Designing a minibinder against a Campylobacter beta-lactamase

Target sequence: MRGILIFLFCAFVLNASDHDETQKFMQAVEAFNKGECESAERIYKELADAGYPDALFNYGWMKEKGQCARQDVKGALELYERAVKSQKPKVRGLASYRLGLLYMTGRGTAQDVGRAKQLWQLSDSLEYPQAALSLGLYYLQGINEPKNEKEARRYFTRACDAGLQPACELIKNLTTP

Starting binder: MNKEDEKKVEKLKELKKKNKNSPAYFAYLVDNIIDPGPYEELGELSEEDYKLFKRLIPILFRD

Computed backbone of the complex, before any changes:
């Protein structure tokens, strides 16, 4: 489990005009993976202050989880809000999902199921498969709304087609076409 | 399943029983059980994650 999250940070597309910031970002990823937390946090904070989308998200996640940074869920929420407004669709999808989770759970903010749903719809429109899975579960469970297996199937199908195997299994258990 | 996953399943059952279809029940499900982390690759579940997932199915589909 320790190394799984680490490998995904290296997949971001590089842009020649962002070469210096990209190099610093990779240094922060490496420092985080090595447990060099003071260095990782310092670099992520610097890049986040400059508006670098991936650092806004990663630093937000570190604060949300309290990994390599002191836990600060309100600070994470603010970083995710900036990441949602960034110019990188993949980062916006990840950040809107995390924001939706914070509003769904009432962590760092008052619980707001309606806003959580809207944020997950945005995340799904940005093609983040976990959002489709979570929206499918939302409709399957009838949270603040009547159960809706038709909507649940629609969302599970999107997640399944994107390769999220749990969604494929959930479809098999639906009774409504 | 390991002991931590068993505790999560039992907590989820308890939350659903107390207030079926509540935001609290759903929040626990999505934040503590199905949240794979933001950068996990899509694909087949690990053996442990699959065991946990299989335990969820009857809970998710039982009224």
């Amino acid at each position: 489990m320790r190394g799984i999250l680490i490998f995904l940070f290296c997949a971001f597309v590089l842009n020649a005009s962002d070469h210096d910031e990209t190099q610093k970002f990779m240094q922060a990823v490496e420092a985080f993976n090595k447990g060099e937390c003071e260095s990782a946090e310092r670099i992520y904070k610097e890049l986040a202050d400059a508006g670098y989308p991936d650092a806004l998200f990663n630093y937000g996640w570190m604060k949300e989880k309290g990994q390599c940074a002191r836990q600060d869920v309100k600070g994470a929420l603010e970083l995710y809000e900036r990441a949602v407004k960034s110019q990188k669709p993949k980062v916006r999808g990840l950040a809107s999902y995390r924001l939706g989770l914070l509003y769904m759970t009432g962590r760092g903010t008052a619980q707001d199921v309606g806003r959580a749903k809207q944020l997950w719809q945005l995340s799904d429109s940005l093609e983040y498969p976990q959002a489709a899975l979570s929206l499918g579960l939302y409709y399957l469970q009838g949270i603040n709304e009547p159960k809706n297996e038709k909507e649940a199937r629609r969302y599970f199908t999107r997640a399944c087609d994107a390769g999220l195997q749990p969604a494929c299994e959930l479809i098999k258990n639906l009774t409504t076409p | 399943m390991n002991k931590e996953d068993e505790k999560k399943v039992e907590k989820l059952k308890e939350l659903k029983k107390k207030n079926k279809n509540s935001p609290a029940y759903f929040a626990y499900l999505v934040d503590n059980i199905i949240d794979p982390g933001p950068y996990e690759e899509l694909g087949e579940l690990s053996e442990e994650d699959y065991k946990l997932f299989k335990r969820l199915i009857p809970i998710l589909f039982r009224d």

All structures and binding outcomes here come from computation, not measurement.

1. Changing lysine 20 to glycine in a binder loop gives a predicted gain. Neither residue makes steady contact with the target, but neighbouring binder Asn21 gains a hydrogen bond to the backbone of target Gln141, amid other contact changes. Glycine's flexibility may let the loop settle there. This design becomes the current lead.

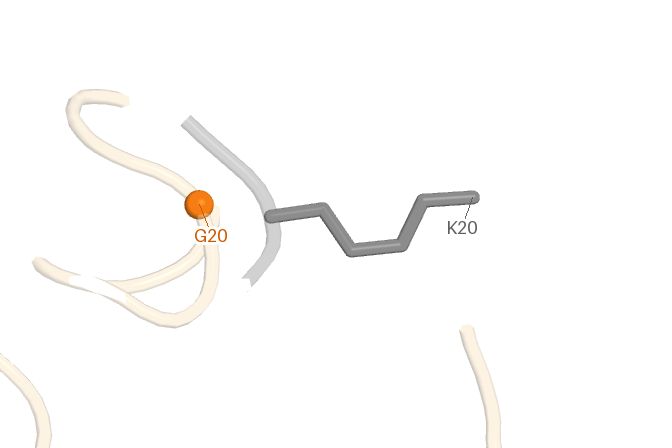
Lysine 20 to glycine, with the old residue in gray and the new in orange; target residues, blue in close-ups, are too distant to appear. Throughout, dashed lines are the polar contacts of just the one model drawn; the text goes by what most predictions agree on, which may be fewer bonds.

2. Leucine 29 to alanine, in the binder's second helix, brings a large predicted loss. Leucine only grazes target Leu137, yet shortening it also costs binder Tyr25 its hold on target Gln141. Leu29 may help position the helix, so it stays.

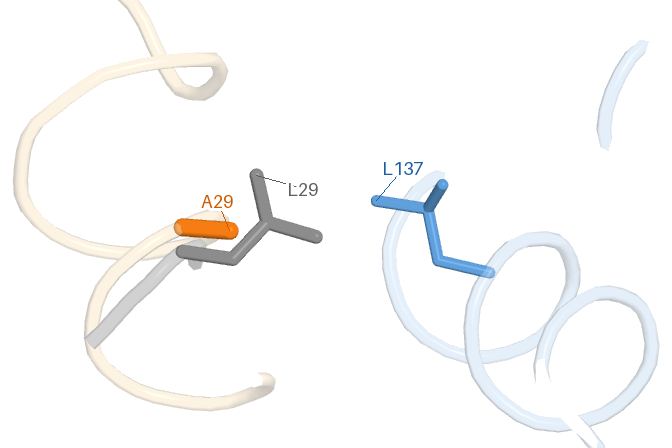
Leucine 29 to alanine, beside target Leu137.

3. With phenylalanine 26 to alanine, in the same helix, the predicted loss is large. The ring sits among target Met104, Trp120, Leu137, Tyr138 and Ile143, whereas alanine reaches only Ile143, and the binder shifts. A methyl group probably leaves too much of this hydrophobic pocket empty.

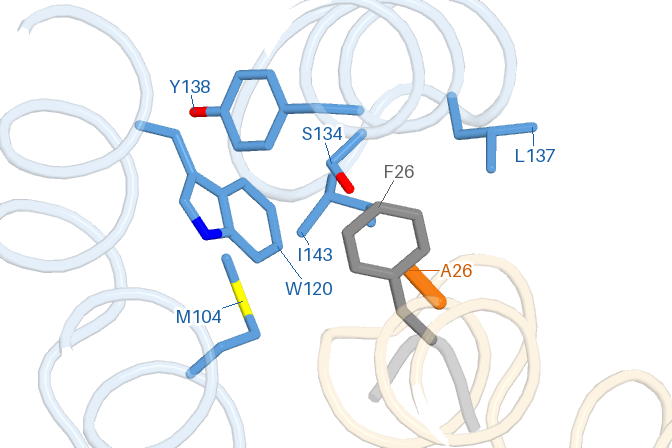
Phenylalanine 26 to alanine, among target Met104, Trp120, Leu137, Tyr138 and Ile143.

4. Asparagine 21 to arginine, in the binder loop, leaves predicted binding about level. Arginine still touches and hydrogen bonds to target Gln141, though the bond to its backbone goes. It also puts a positive charge near target Lys147, which may offset new contacts elsewhere. The current lead keeps asparagine.

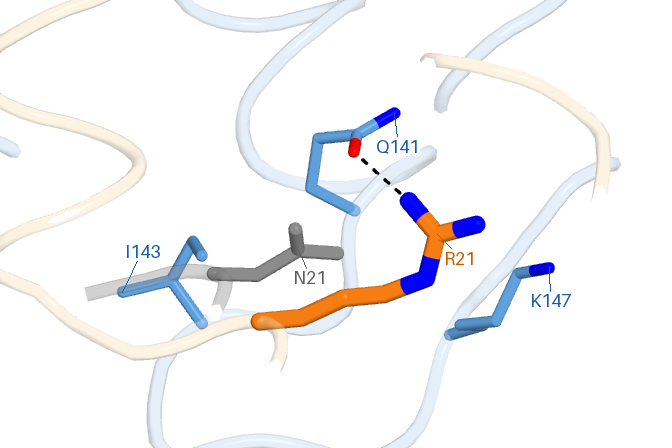
Asparagine 21 to arginine, near target Gln141, Ile143 and Lys147.

5. A large predicted loss follows leucine 60 to alanine in the binder's third helix. The backbone hydrogen bond to target Gln141 survives, but contact with target Leu137 disappears and the binder moves. The leucine's nonpolar bulk seems to help seat this helix.

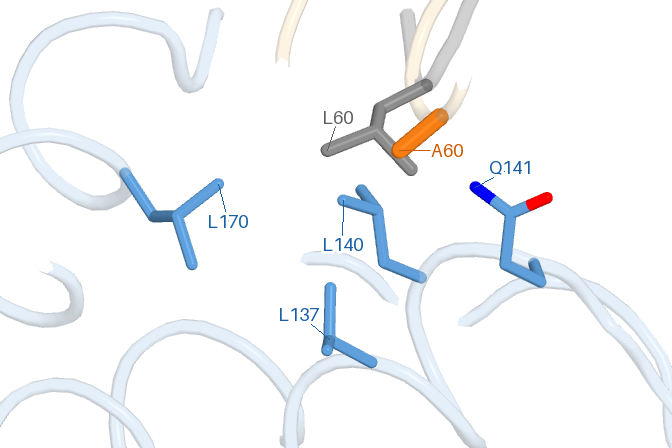
Leucine 60 to alanine, near target Leu137, Leu140, Gln141 and Leu170.

6. Lysine 16 to tryptophan, in the binder's first helix, produces a large predicted loss. Lysine just brushes target Gln141, and tryptophan finds no steady partner. The binder repositions, and its Asn21 and Tyr25 no longer rest against Gln141, suggesting that the bulky ring disturbs this region indirectly.

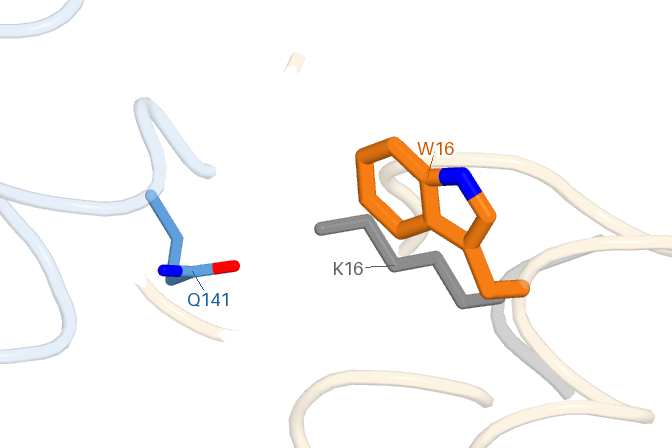
Lysine 16 to tryptophan, beside target Gln141.

7. Predicted binding hardly moves with glycine 43 to aspartate, in the loop between the binder's second and third helices. Glycine skims target Gly163 and Gln165, and aspartate skims only Gln165. The position looks peripheral enough to tolerate a charge, and the substitution is not kept.

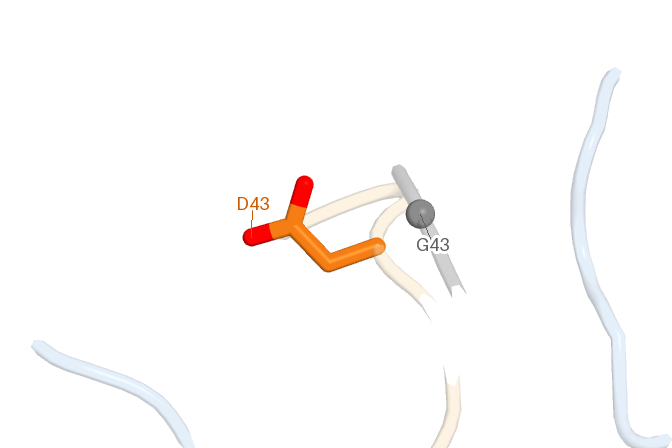
Glycine 43 to aspartate, with no target residue near enough to draw.

8. Tyrosine 50 to methionine, in the binder's third helix, makes no real predicted difference. Tyrosine lies against target Glu169, while methionine meets target Gln165, which binder Leu45 gives up. This looks like an even trade of surface contacts, and tyrosine remains.

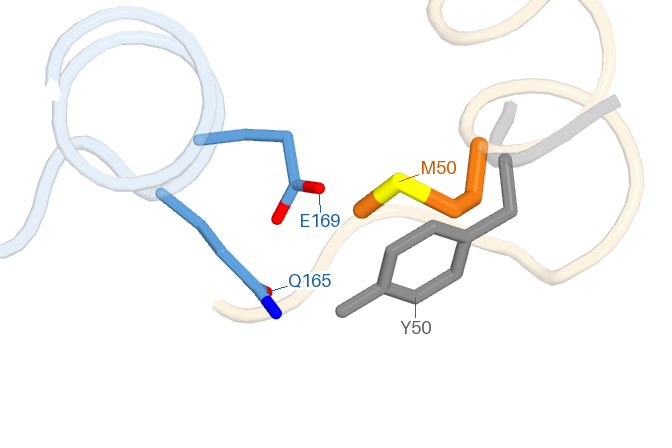
Tyrosine 50 to methionine, near target Gln165 and Glu169.

9. For leucine 60 to glutamine in the third helix, the result is a large predicted loss. Glutamine keeps the backbone hydrogen bond to target Gln141 and adds another bond to it, but loses target Leu137, and the binder shifts. Read alongside alanine, this suggests the position needs both size and hydrophobicity, which extra hydrogen bonding does not replace.

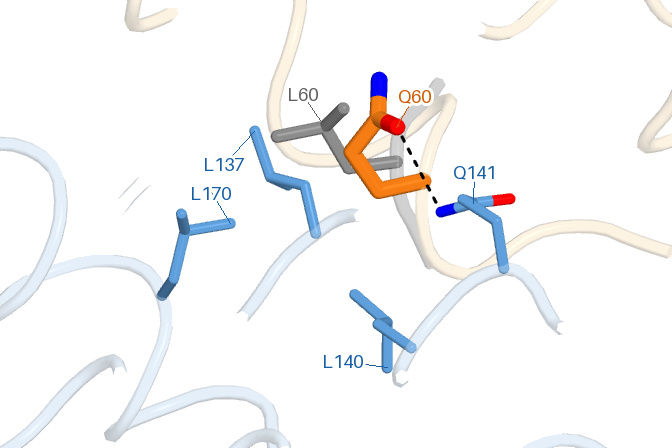
Leucine 60 to glutamine, near target Leu137, Leu140, Gln141 and Leu170.

10. Aspartate 31 to glutamate, in the binder's second helix, is neutral in the prediction. Aspartate forms salt bridges with target Lys65 and Arg98 and touches Leu101, while the longer glutamate pairs with target Arg107 instead. Both sit near the like charge of target Glu64. This mostly basic patch apparently offers alternative partners for an acid, and aspartate stays.

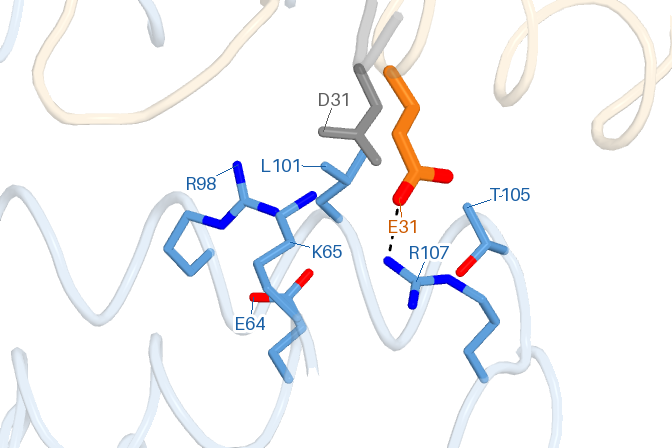
Aspartate 31 to glutamate, among target Glu64, Lys65, Arg98, Leu101 and Arg107.

11. Swapping isoleucine 57 to asparagine in the binder's third helix yields neither a predicted gain nor a loss. Isoleucine leans on target Asn173, which the new residue scarcely reaches. That contact with a polar neighbour seems to contribute little, and the current lead is unchanged.

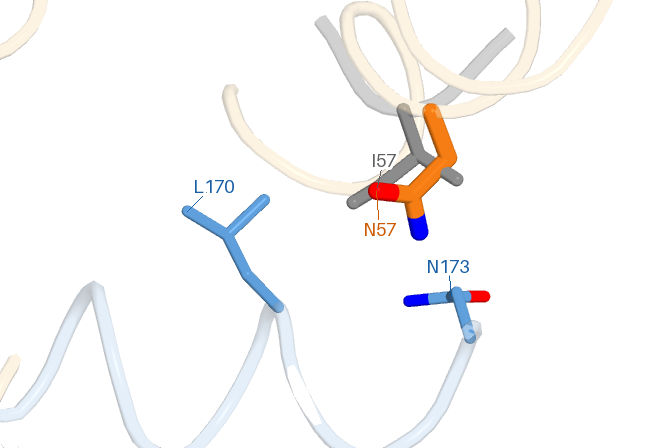
Isoleucine 57 to asparagine, near target Leu170 and Asn173.

12. Phenylalanine 26 to threonine, back in the second helix, causes a large predicted loss. Like alanine, threonine retains target Ile143 but loses Met104, Trp120, Leu137 and Tyr138. It is probably too short to fill the pocket, and its hydroxyl is a poor match for nonpolar walls.

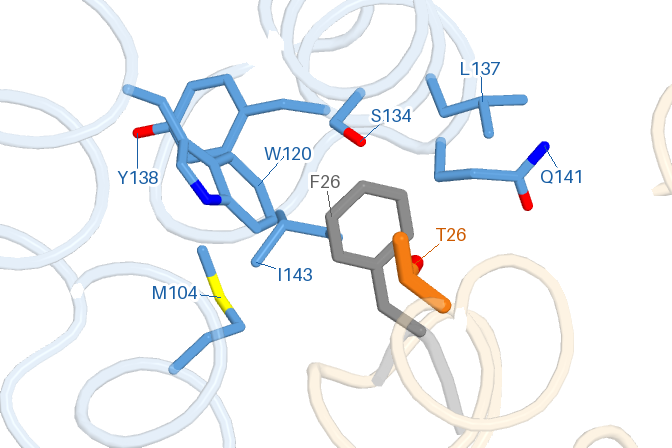
Phenylalanine 26 to threonine, among target Met104, Trp120, Leu137, Tyr138 and Ile143.

13. Enlarging leucine 29 to phenylalanine in that helix leads to a large predicted loss. The ring makes fuller contact with target Leu137, but binder Ile34 loses its own contact there, and binder Tyr25 again lets go of target Gln141. Since a smaller and a larger residue both disrupt Tyr25, leucine may be the size that keeps the helix aligned.

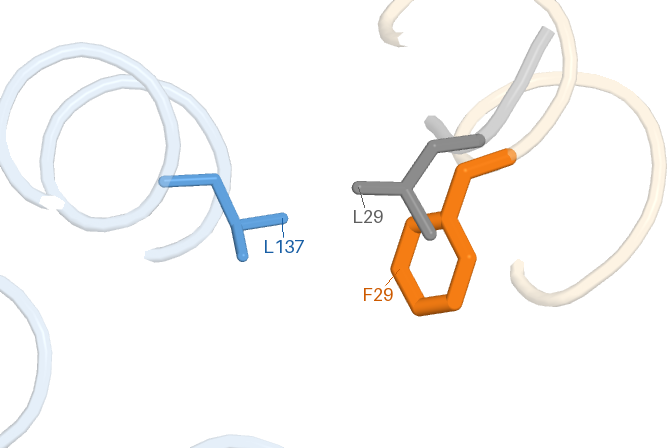
Leucine 29 to phenylalanine, beside target Leu137.

14. The prediction is essentially unchanged by phenylalanine 53 to threonine, in the binder's third helix. Threonine keeps target Pro166 and Glu169 but no longer reaches Leu170. This site appears far less dependent on bulk than the pocket around binder position 26. The substitution is not carried forward.

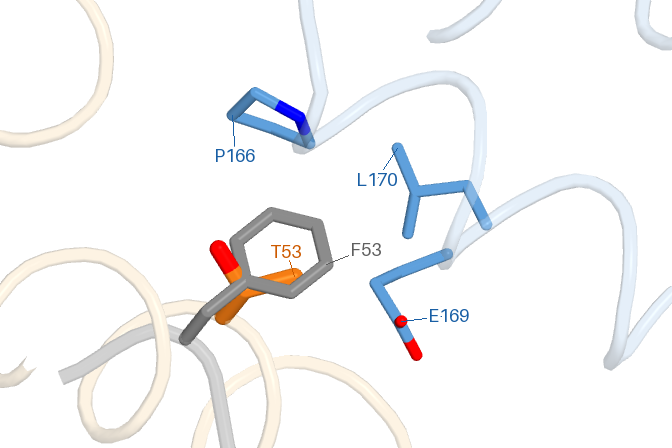
Phenylalanine 53 to threonine, near target Pro166, Glu169 and Leu170.

15. Tyrosine 25 to glycine, in the binder's second helix, results in a large predicted loss. Tyrosine both rests against target Gln141 and hydrogen bonds to it, while glycine does neither. Glycine also tends to destabilize helices, so lost contact and a looser backbone may both contribute.

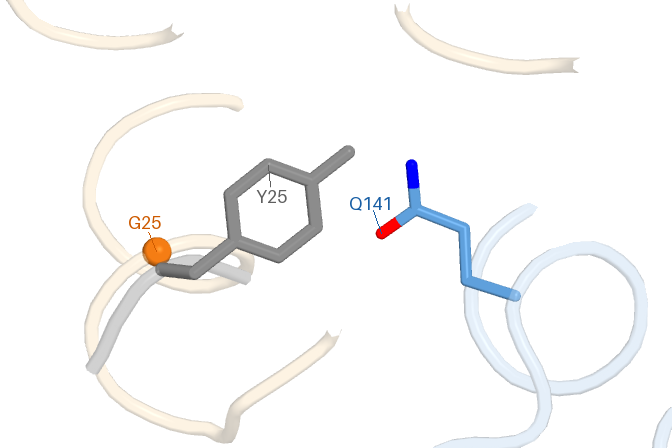
Tyrosine 25 to glycine, beside target Gln141.

16. From phenylalanine 26 to leucine, in the second helix, comes a predicted gain. Leucine keeps the ring's contacts with target Met104, Trp120, Leu137, Tyr138 and Ile143. Binder Pro23 now reaches target Met104 and Ile143, and binder Leu29 settles against Leu137, although binder Ala27 and Ile34 lose contacts. Unlike alanine or threonine, leucine seems large enough to span the pocket, and it may let the helix sit more snugly than phenylalanine does. This becomes the current lead.

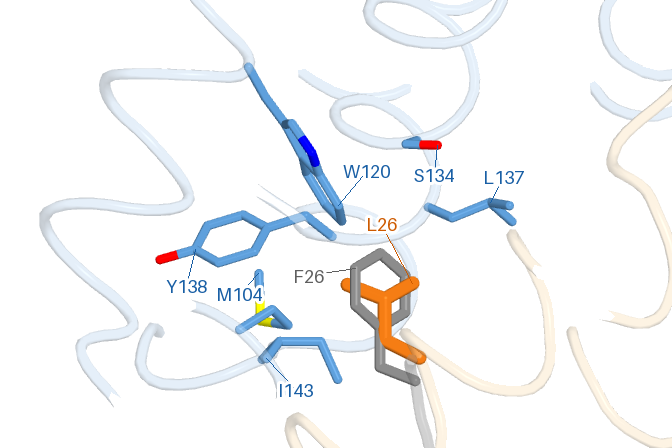
Phenylalanine 26 to leucine, among target Met104, Trp120, Leu137, Tyr138 and Ile143.

17. Asparagine 21 to serine, in the binder loop, shows no appreciable predicted change. Serine preserves both the contact with target Gln141 and the hydrogen bond to its backbone, and binder Lys16 gains a bond to Gln141 too. Together with arginine, it suggests that various polar side chains suit this spot. Asparagine is retained.

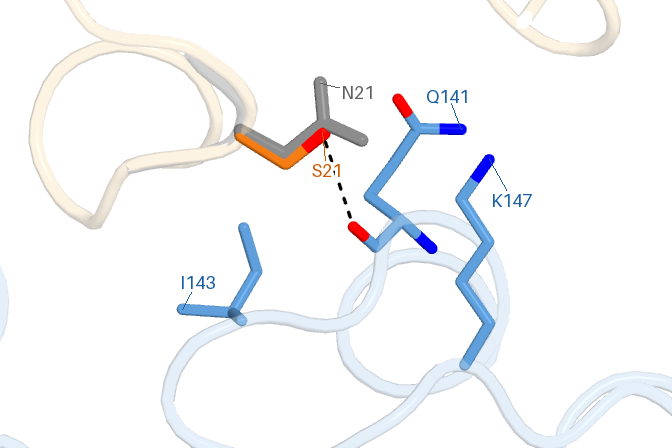
Asparagine 21 to serine, near target Gln141, Ile143 and Lys147.

The best design overall comes from step 16 and carries lysine 20 to glycine and phenylalanine 26 to leucine. It shows a predicted gain over the starting binder, with a confidently modelled interface.

Final binder: MNKEDEKKVEKLKELKKKNGNSPAYLAYLVDNIIDPGPYEELGELSEEDYKLFKRLIPILFRD

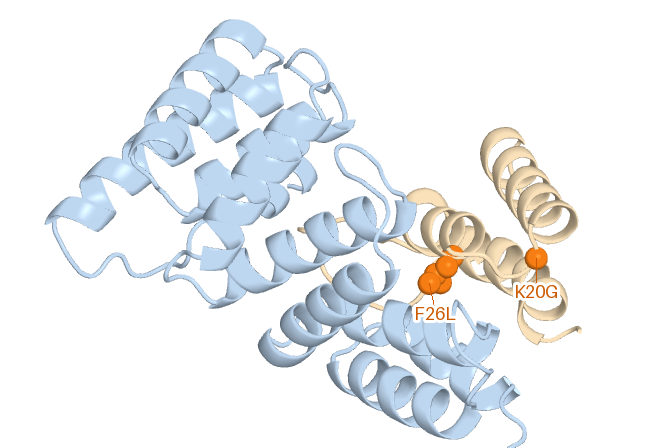
The final complex, with the target in pale blue, the binder in pale orange and the substituted residues as orange spheres.

For this target, the predictions favor a substantial hydrophobic side chain at binder position 26, filling the pocket of target Met104, Trp120, Leu137, Tyr138 and Ile143, with leucine ahead of phenylalanine. They also favor keeping target Gln141 engaged through binder Tyr25 and a polar residue at 21, with glycine before it at 20. Leucine is preferred at binder positions 29 and 60, perhaps partly as structural support, since Leu60 no longer shows its contact with target Leu137 in the final model.

Either acid serves at binder position 31, facing the target's basic patch, and positions 43, 50, 53 and 57 each tolerate the replacement tried. Binder Tyr39 and Phe61 also make extensive modelled contacts but are untested. The predictions argue against small residues at binder position 26, stripping the side chain from 25, alanine or phenylalanine at 29, a small or polar residue at 60, and tryptophan at 16, even where the substitution adds a contact of its own.